Nanobody design against a lipoate-protein ligase

The target is a lipoate-protein ligase from Nitrososphaerota, possibly a single domain of the enzyme, and the binder is a 117-residue nanobody.

Target sequence: MKNLANIFKAKKLIKISMSYDNKKNVIGSIKITGDFFIHPEETLETLEDNLANTKLERNEISKKVEESLKNSEAFGFDVNSMTDAIMGCLKNE

Starting binder sequence: EVQLVESGGGLVQPGRSLTLSCAASGFTVSDWIMGWYRQAPGKQRELVAAITGGDTYYADSVKGRFTISRDNAKNSIYLQMNSLRPEDTALYYCAAKNDDWSRFRYWGQGTQVTVSS

The two are predicted to dock like this:
Amino acid sequence: MKNLANIFKAKKLIKISMSYDNKKNVIGSIKITGDFFIHPEETLETLEDNLANTKLERNEISKKVEESLKNSEAFGFDVNSMTDAIMGCLKNE
Amino acid sequence: EVQLVESGGGLVQPGRSLTLSCAASGFTVSDWIMGWYRQAPGKQRELVAAITGGDTYYADSVKGRFTISRDNAKNSIYLQMNSLRPEDTALYYCAAKNDDWSRFRYWGQGTQVTVSS
Repeated sequence: MKNLANIFKAKKLIKISMSYDNKKNVIGSIKITGDFFIHPEETLETLEDNLANTKLERNEISKKVEESLKNSEAFGFDVNSMTDAIMGCLKNE
Repeated sequence: EVQLVESGGGLVQPGRSLTLSCAASGFTVSDWIMGWYRQAPGKQRELVAAITGGDTYYADSVKGRFTISRDNAKNSIYLQMNSLRPEDTALYYCAAKNDDWSRFRYWGQGTQVTVSS
């Protein structure tokens, strides 16, 4: 397991920290913070939980982000920019 | 030490207006995400409004009636509540976080708003 991180500027700042299994190409655990706003607040924790053990490939990540943000209101990012923030962790490897 | 102190609550009649204030210390309000929550008896705490930078968010139940604002000189945020209804009766909390947190981290003790005829 490797530790990856990214700081990504969408409309607001998105900070990603994750453990990553490079042999399986999967996220272990992930923490997402930043000066964005999301409601209900539980949505972000649901997203983090849903991303755990997910293959770190754009289509897989984008699908999980979209599903997790359904029925929520996010301010400062959208599905595409959150996906970019997460995928950006591989560029910083 | 981070502190948030709400004020301005009270008893008002339906249709009237009230302004809540939240004075912050230990941080600069313009650098953080600030919000107002409310909790009615027997209900869960719910988000009313939030402000980050120049952007605002409002719960559907208060859109068009409530306005969140920030006064950087007084290091304070406000909630202007117009056209108050009995269902707005609740304990109102000021809340804050910075970009190190995923949830609001700091909370005031609350100020009571009661809307009754």

Numbering is sequential along each chain and follows no antibody scheme. The target site centres on G34, D35, F36 and F37. It also includes lysines (K11, K12, K15), helical glutamates (E41, E42, E45) and the strand residues H39, E73 and F75. The starting binder reaches it mainly through CDR2 and CDR3. All structures, and all judgements of whether an edit helps, harms or preserves binding, are computed rather than measured.

The first step changes I to S at position 33 in CDR1 and D to Y at position 100 in CDR3. Binding is expected to decrease relative to the starting design, which remains the current lead. Binder I33 rests against target D35, whereas S33 meets F37. Y100 gives up a salt bridge to target K15 and only grazes that residue. Either change could be responsible.

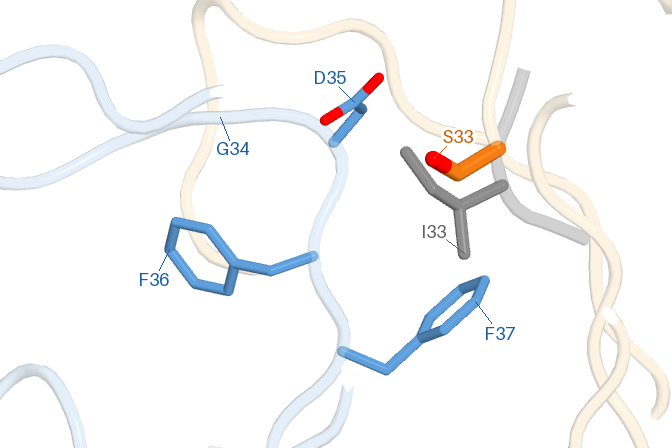
I to S at position 33, with the old side chain gray, the new one orange and target G34, D35, F36 and F37 blue. Here and below, any dashes link polar atoms that lie close in one sampled model; a bond that most other predictions lack is treated as absent in the text.

The next step changes D to T at position 99 and W to Q at position 101, both in CDR3. This variant is predicted to be a stronger binder and becomes the current lead. T99 keeps the backbone hydrogen bond to target G34 and replaces a salt bridge to K15 with a hydrogen bond. Neither residue at 101 does more than brush the target, and the contacts do not explain the gain.

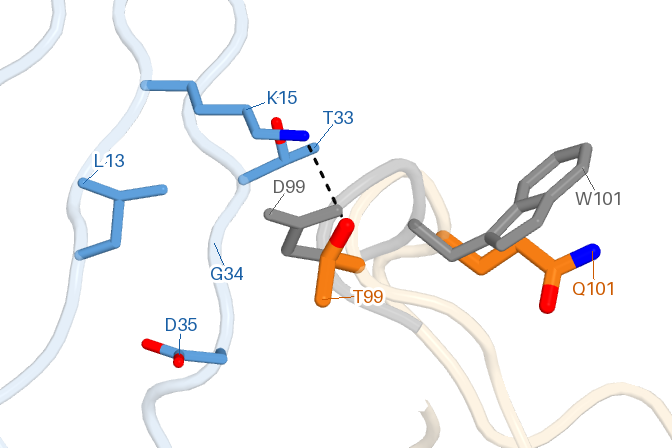
D to T at position 99 and W to Q at position 101, with target K15, T33, G34 and D35.

In silico, D to F at position 55 in CDR2 should lower affinity, and the edit is dropped. D55 forms a salt bridge with target K12 and lies against F75, while the new ring contacts only K11 and K12. Binder T52 also loses its backbone hydrogen bond to target K12. In this pose, the ring may bury too little surface to repay the lost polar contacts.

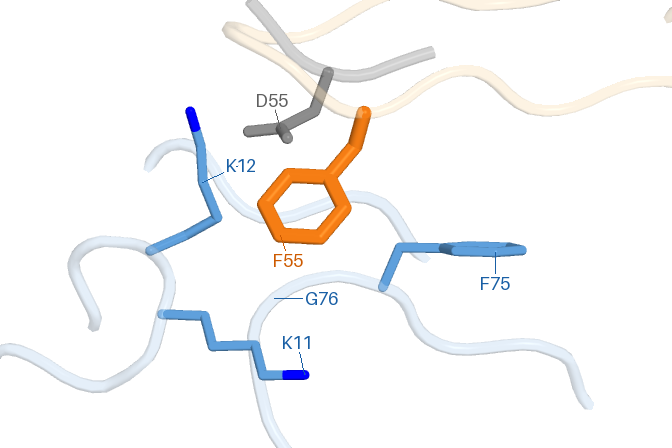
D to F at position 55, with target K11, K12, F75 and G76.

With K to R at position 97 and T to A at position 99, binding is expected to increase, and both edits are carried forward. In the preceding lead, K97 only skims target E41, whereas R97 hydrogen-bonds to the backbone of G34 and F36. A99 loses the bond to target K15 but keeps its backbone bond to G34. Arginine's several hydrogen-bond donors plausibly suit this loop, although the step does not separate the two edits.

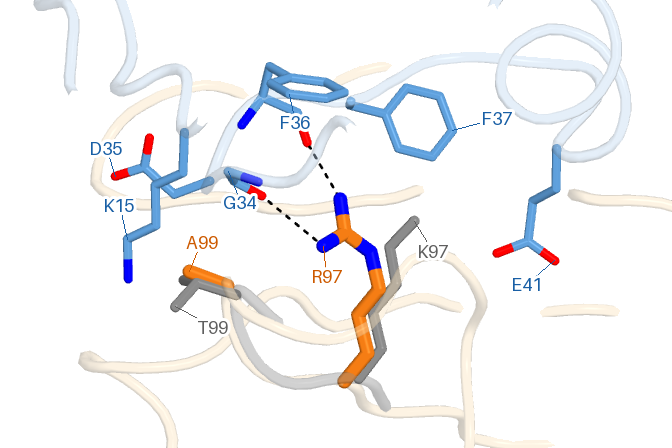
K to R at position 97 and T to A at position 99, with target K15, G34, F36 and E41.

The variant with R to L at position 97 and F to L at position 104 is predicted to be a far weaker binder and is discarded. It cannot be placed reliably on the target, so its contacts are unknown. Leucine cannot reproduce the side-chain hydrogen bonds of R97, and it lacks the ring that F104 lays against target F37. Either loss could unseat CDR3.

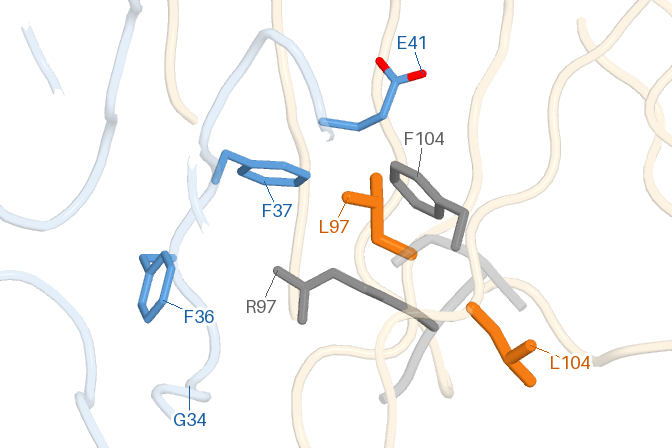
R to L at position 97 and F to L at position 104, with target G34, F36, F37 and E41.

By computation, G to R at position 53 should lower affinity, so glycine stays. R53 gains a backbone hydrogen bond to target K12, but its CDR2 neighbour T52 changes how it bonds to K12 and loses its bond to the target D35 backbone. A side chain here may distort a loop shape that glycine permits.

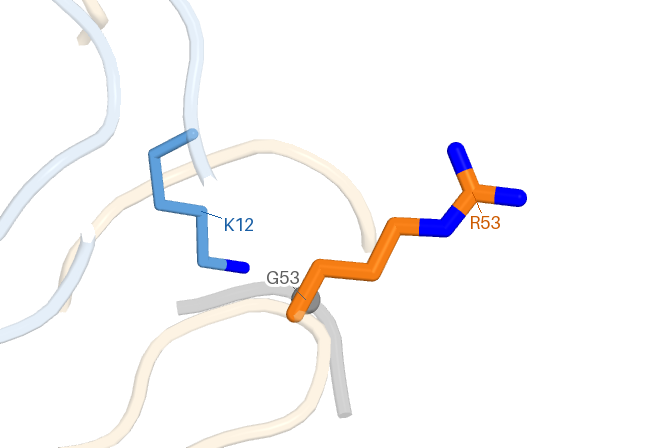
G to R at position 53, with target K12.

Once D to H at position 55 and D to S at position 100 are introduced, binding is expected to stay about level, and the current lead is retained. H55 still touches target F75 but gives up salt bridges to K11 and K12. S100 holds target K15 through a hydrogen bond in place of a salt bridge. These charge pairs appear dispensable, though relief of a repulsion between binder D60 and target E73 may offset their loss.

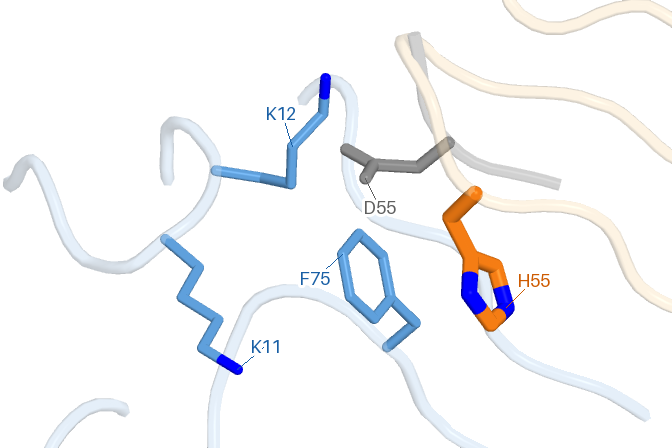
D to H at position 55, with target K11, K12 and F75.

The next variant, T to V at position 52 with A to F at position 99, is modelled as a much weaker binder and is set aside. Valine resembles threonine in size but lacks the hydroxyl, and the hydrogen bond to the target D35 backbone disappears. F99 makes the same contacts as alanine with target G34 and D35. The missing hydroxyl is a plausible cause, but bulk at 99 may also contribute.

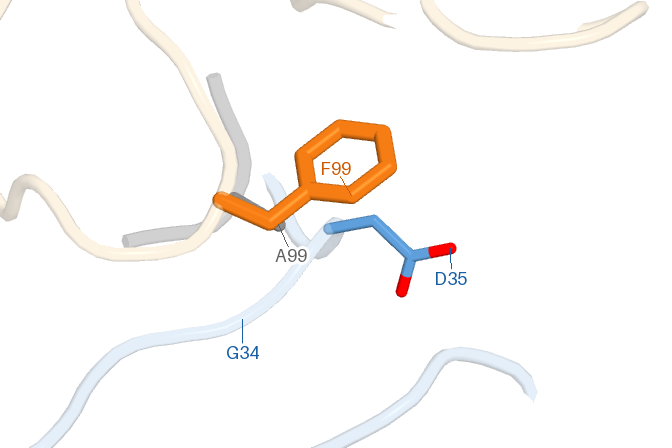
A to F at position 99, with target G34 and D35.

In silico, G to A at position 53 with R to G at position 103 should lower affinity sharply, and neither edit is kept. R103 forms salt bridges with target E42 and E45, while glycine leaves this acidic patch unpaired. Binder F104 loses its backbone bond to target E41. As with arginine at 53, binder T52 also releases target D35, so both loops appear to suffer.

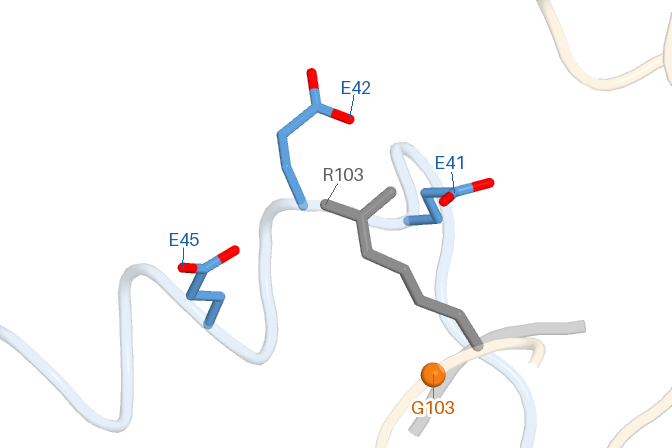
R to G at position 103, with target E41, E42 and E45.

With A to F at position 50 and T to E at position 52, binding is expected to fall far below that of the current lead, which stands. E52 gains a salt bridge to target K12 but puts a negative charge beside D35 and loses the bond to its backbone. F50 contacts target F37 and F75, while binder Y57 loses contact with F37. Charge repulsion and crowding are both possible causes.

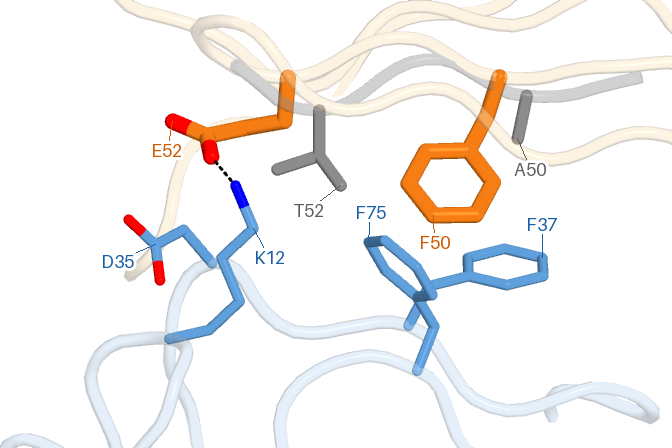
A to F at position 50 and T to E at position 52, with target K12, D35, F37 and F75.

The next step repeats D to F at position 55, now on a lead carrying R97 and A99. This variant is predicted to be a stronger binder and becomes the current lead. The salt bridges to target K11 and K12 are lost, but the ring now lies against F75 and G76 as well as both lysines. Binder Y37 and Y57 gain hydrogen bonds to target E41 and H39, respectively. Fuller packing of the ring may explain the reversal, which suggests that CDR3 edits influence how CDR2 sits.

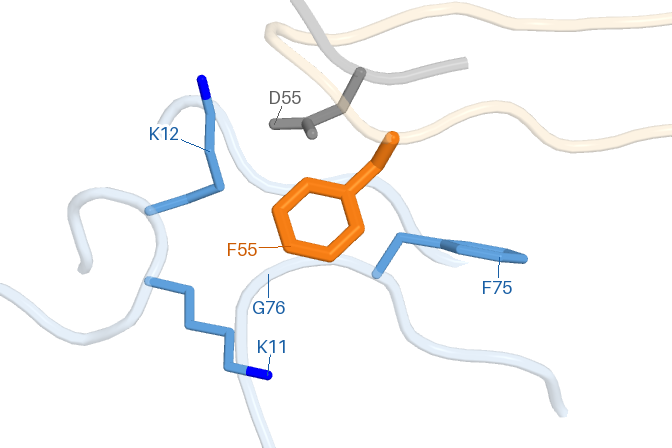
D to F at position 55, with target K11, K12, F75 and G76.

By computation, N to S at position 98 with Q to E at position 101 should not appreciably alter affinity, and the pair is not adopted. Neither CDR3 position holds a stable contact with the target before or after, so the added charge has no evident partner.

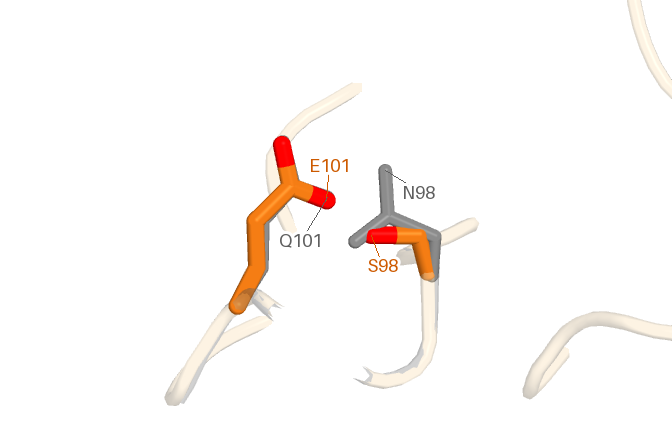
N to S at position 98 and Q to E at position 101, with no target residue near enough to draw.

When N to S at position 98 is made alone, binding is expected to stay about level, and the current lead is unchanged. Neither side chain engages the target. The hydrogen bond between binder Y37 and target E41 disappears, which suggests that it contributes little.

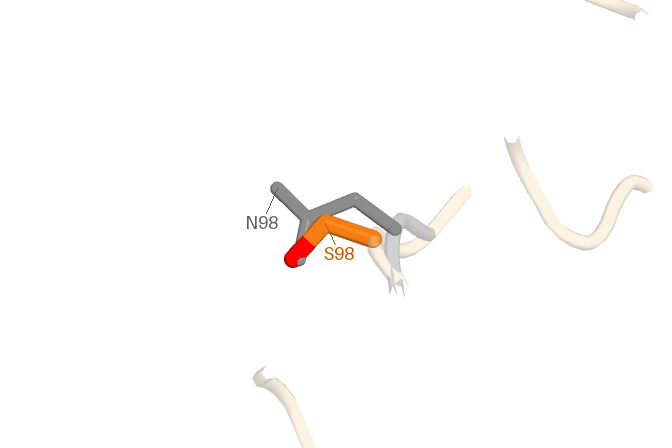
N to S at position 98, with no target residue near enough to draw.

As a variant of the current lead, T to K at position 52 is predicted to be a weaker binder, so threonine stays. K52 trades the bond to the target D35 backbone for a salt bridge with that residue, but brings a positive charge close to K12. Binder F55 also leaves target K11 and K12. Lying between opposite charges, position 52 seems to meet repulsion whichever charge it carries.

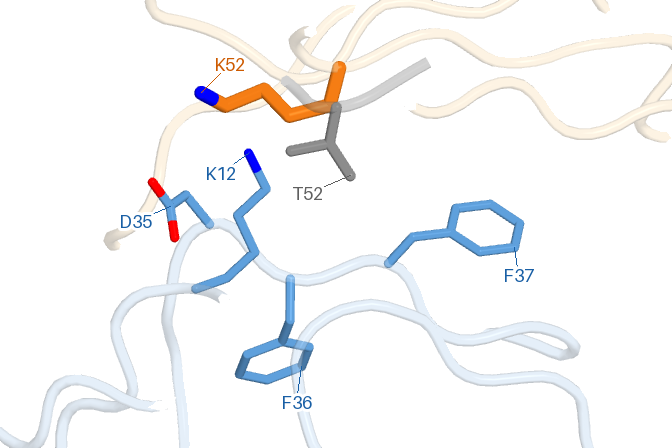
T to K at position 52, with target K12, D35, F36 and F37.

In silico, T to W at position 52 with G to W at position 53 should lower affinity greatly, and both are rejected. W52 settles against target F37 and F75 without the bond to D35, and W53 hardly reaches K12. Binder F55 loses target F75 and G76, perhaps because W52 competes for the same surface.

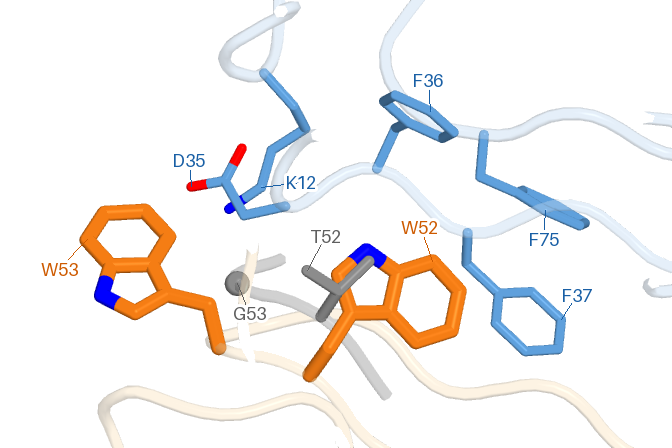
T to W at position 52 and G to W at position 53, with target K12, D35, F37 and F75.

With A to V at position 50 and Y to W at position 57, binding is expected to stay roughly level, and the edits are not carried forward. V50 contacts target F37 as alanine does. W57 still covers target F37 and H39, and its hydrogen bond goes to E73 in place of H39. These conservative changes appear to preserve enough packing, even though binder F55 moves from the target lysines toward F37.

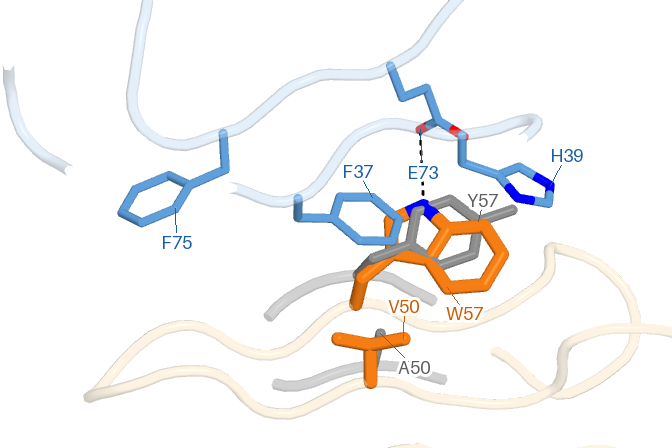
A to V at position 50 and Y to W at position 57, with target F37, H39, E73 and F75.

The best design overall carries D to F at position 55, K to R at position 97, D to A at position 99 and W to Q at position 101. It is predicted to bind far better than the starting design, and its interface is modelled with confidence.

Final binder sequence: EVQLVESGGGLVQPGRSLTLSCAASGFTVSDWIMGWYRQAPGKQRELVAAITGGFTYYADSVKGRFTISRDNAKNSIYLQMNSLRPEDTALYYCAARNADQSRFRYWGQGTQVTVSS

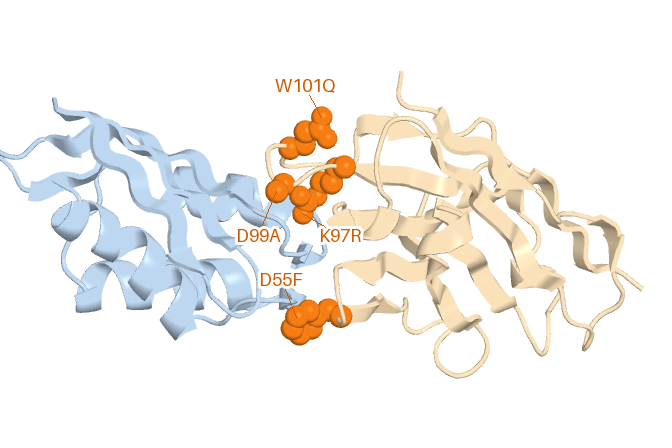
The final complex, with the target pale blue, the binder pale orange and the side chains that differ from the start as orange spheres.

Against this target, the predictions favor a binder that hydrogen-bonds to the backbone of the G34 to F36 loop, here through the hydroxyl of T52, the side chain of R97 and the backbone of a small residue at 99. Around that core they favor aromatic packing, with binder F104 and an aromatic residue at 57 on target F37, and F55 where it can reach target F75 and G76 as well as the lysines. They also favor a positive residue at binder position 103 facing the target glutamates, and a small polar or acidic one at 100 facing target K15. Several of these preferences rest on paired edits. Binder positions 98 and 101 appear tolerant, and 50 accepts alanine or valine. The predictions disfavor charge or bulk at 52, replacing glycine at 53, and leucine at both 97 and 104.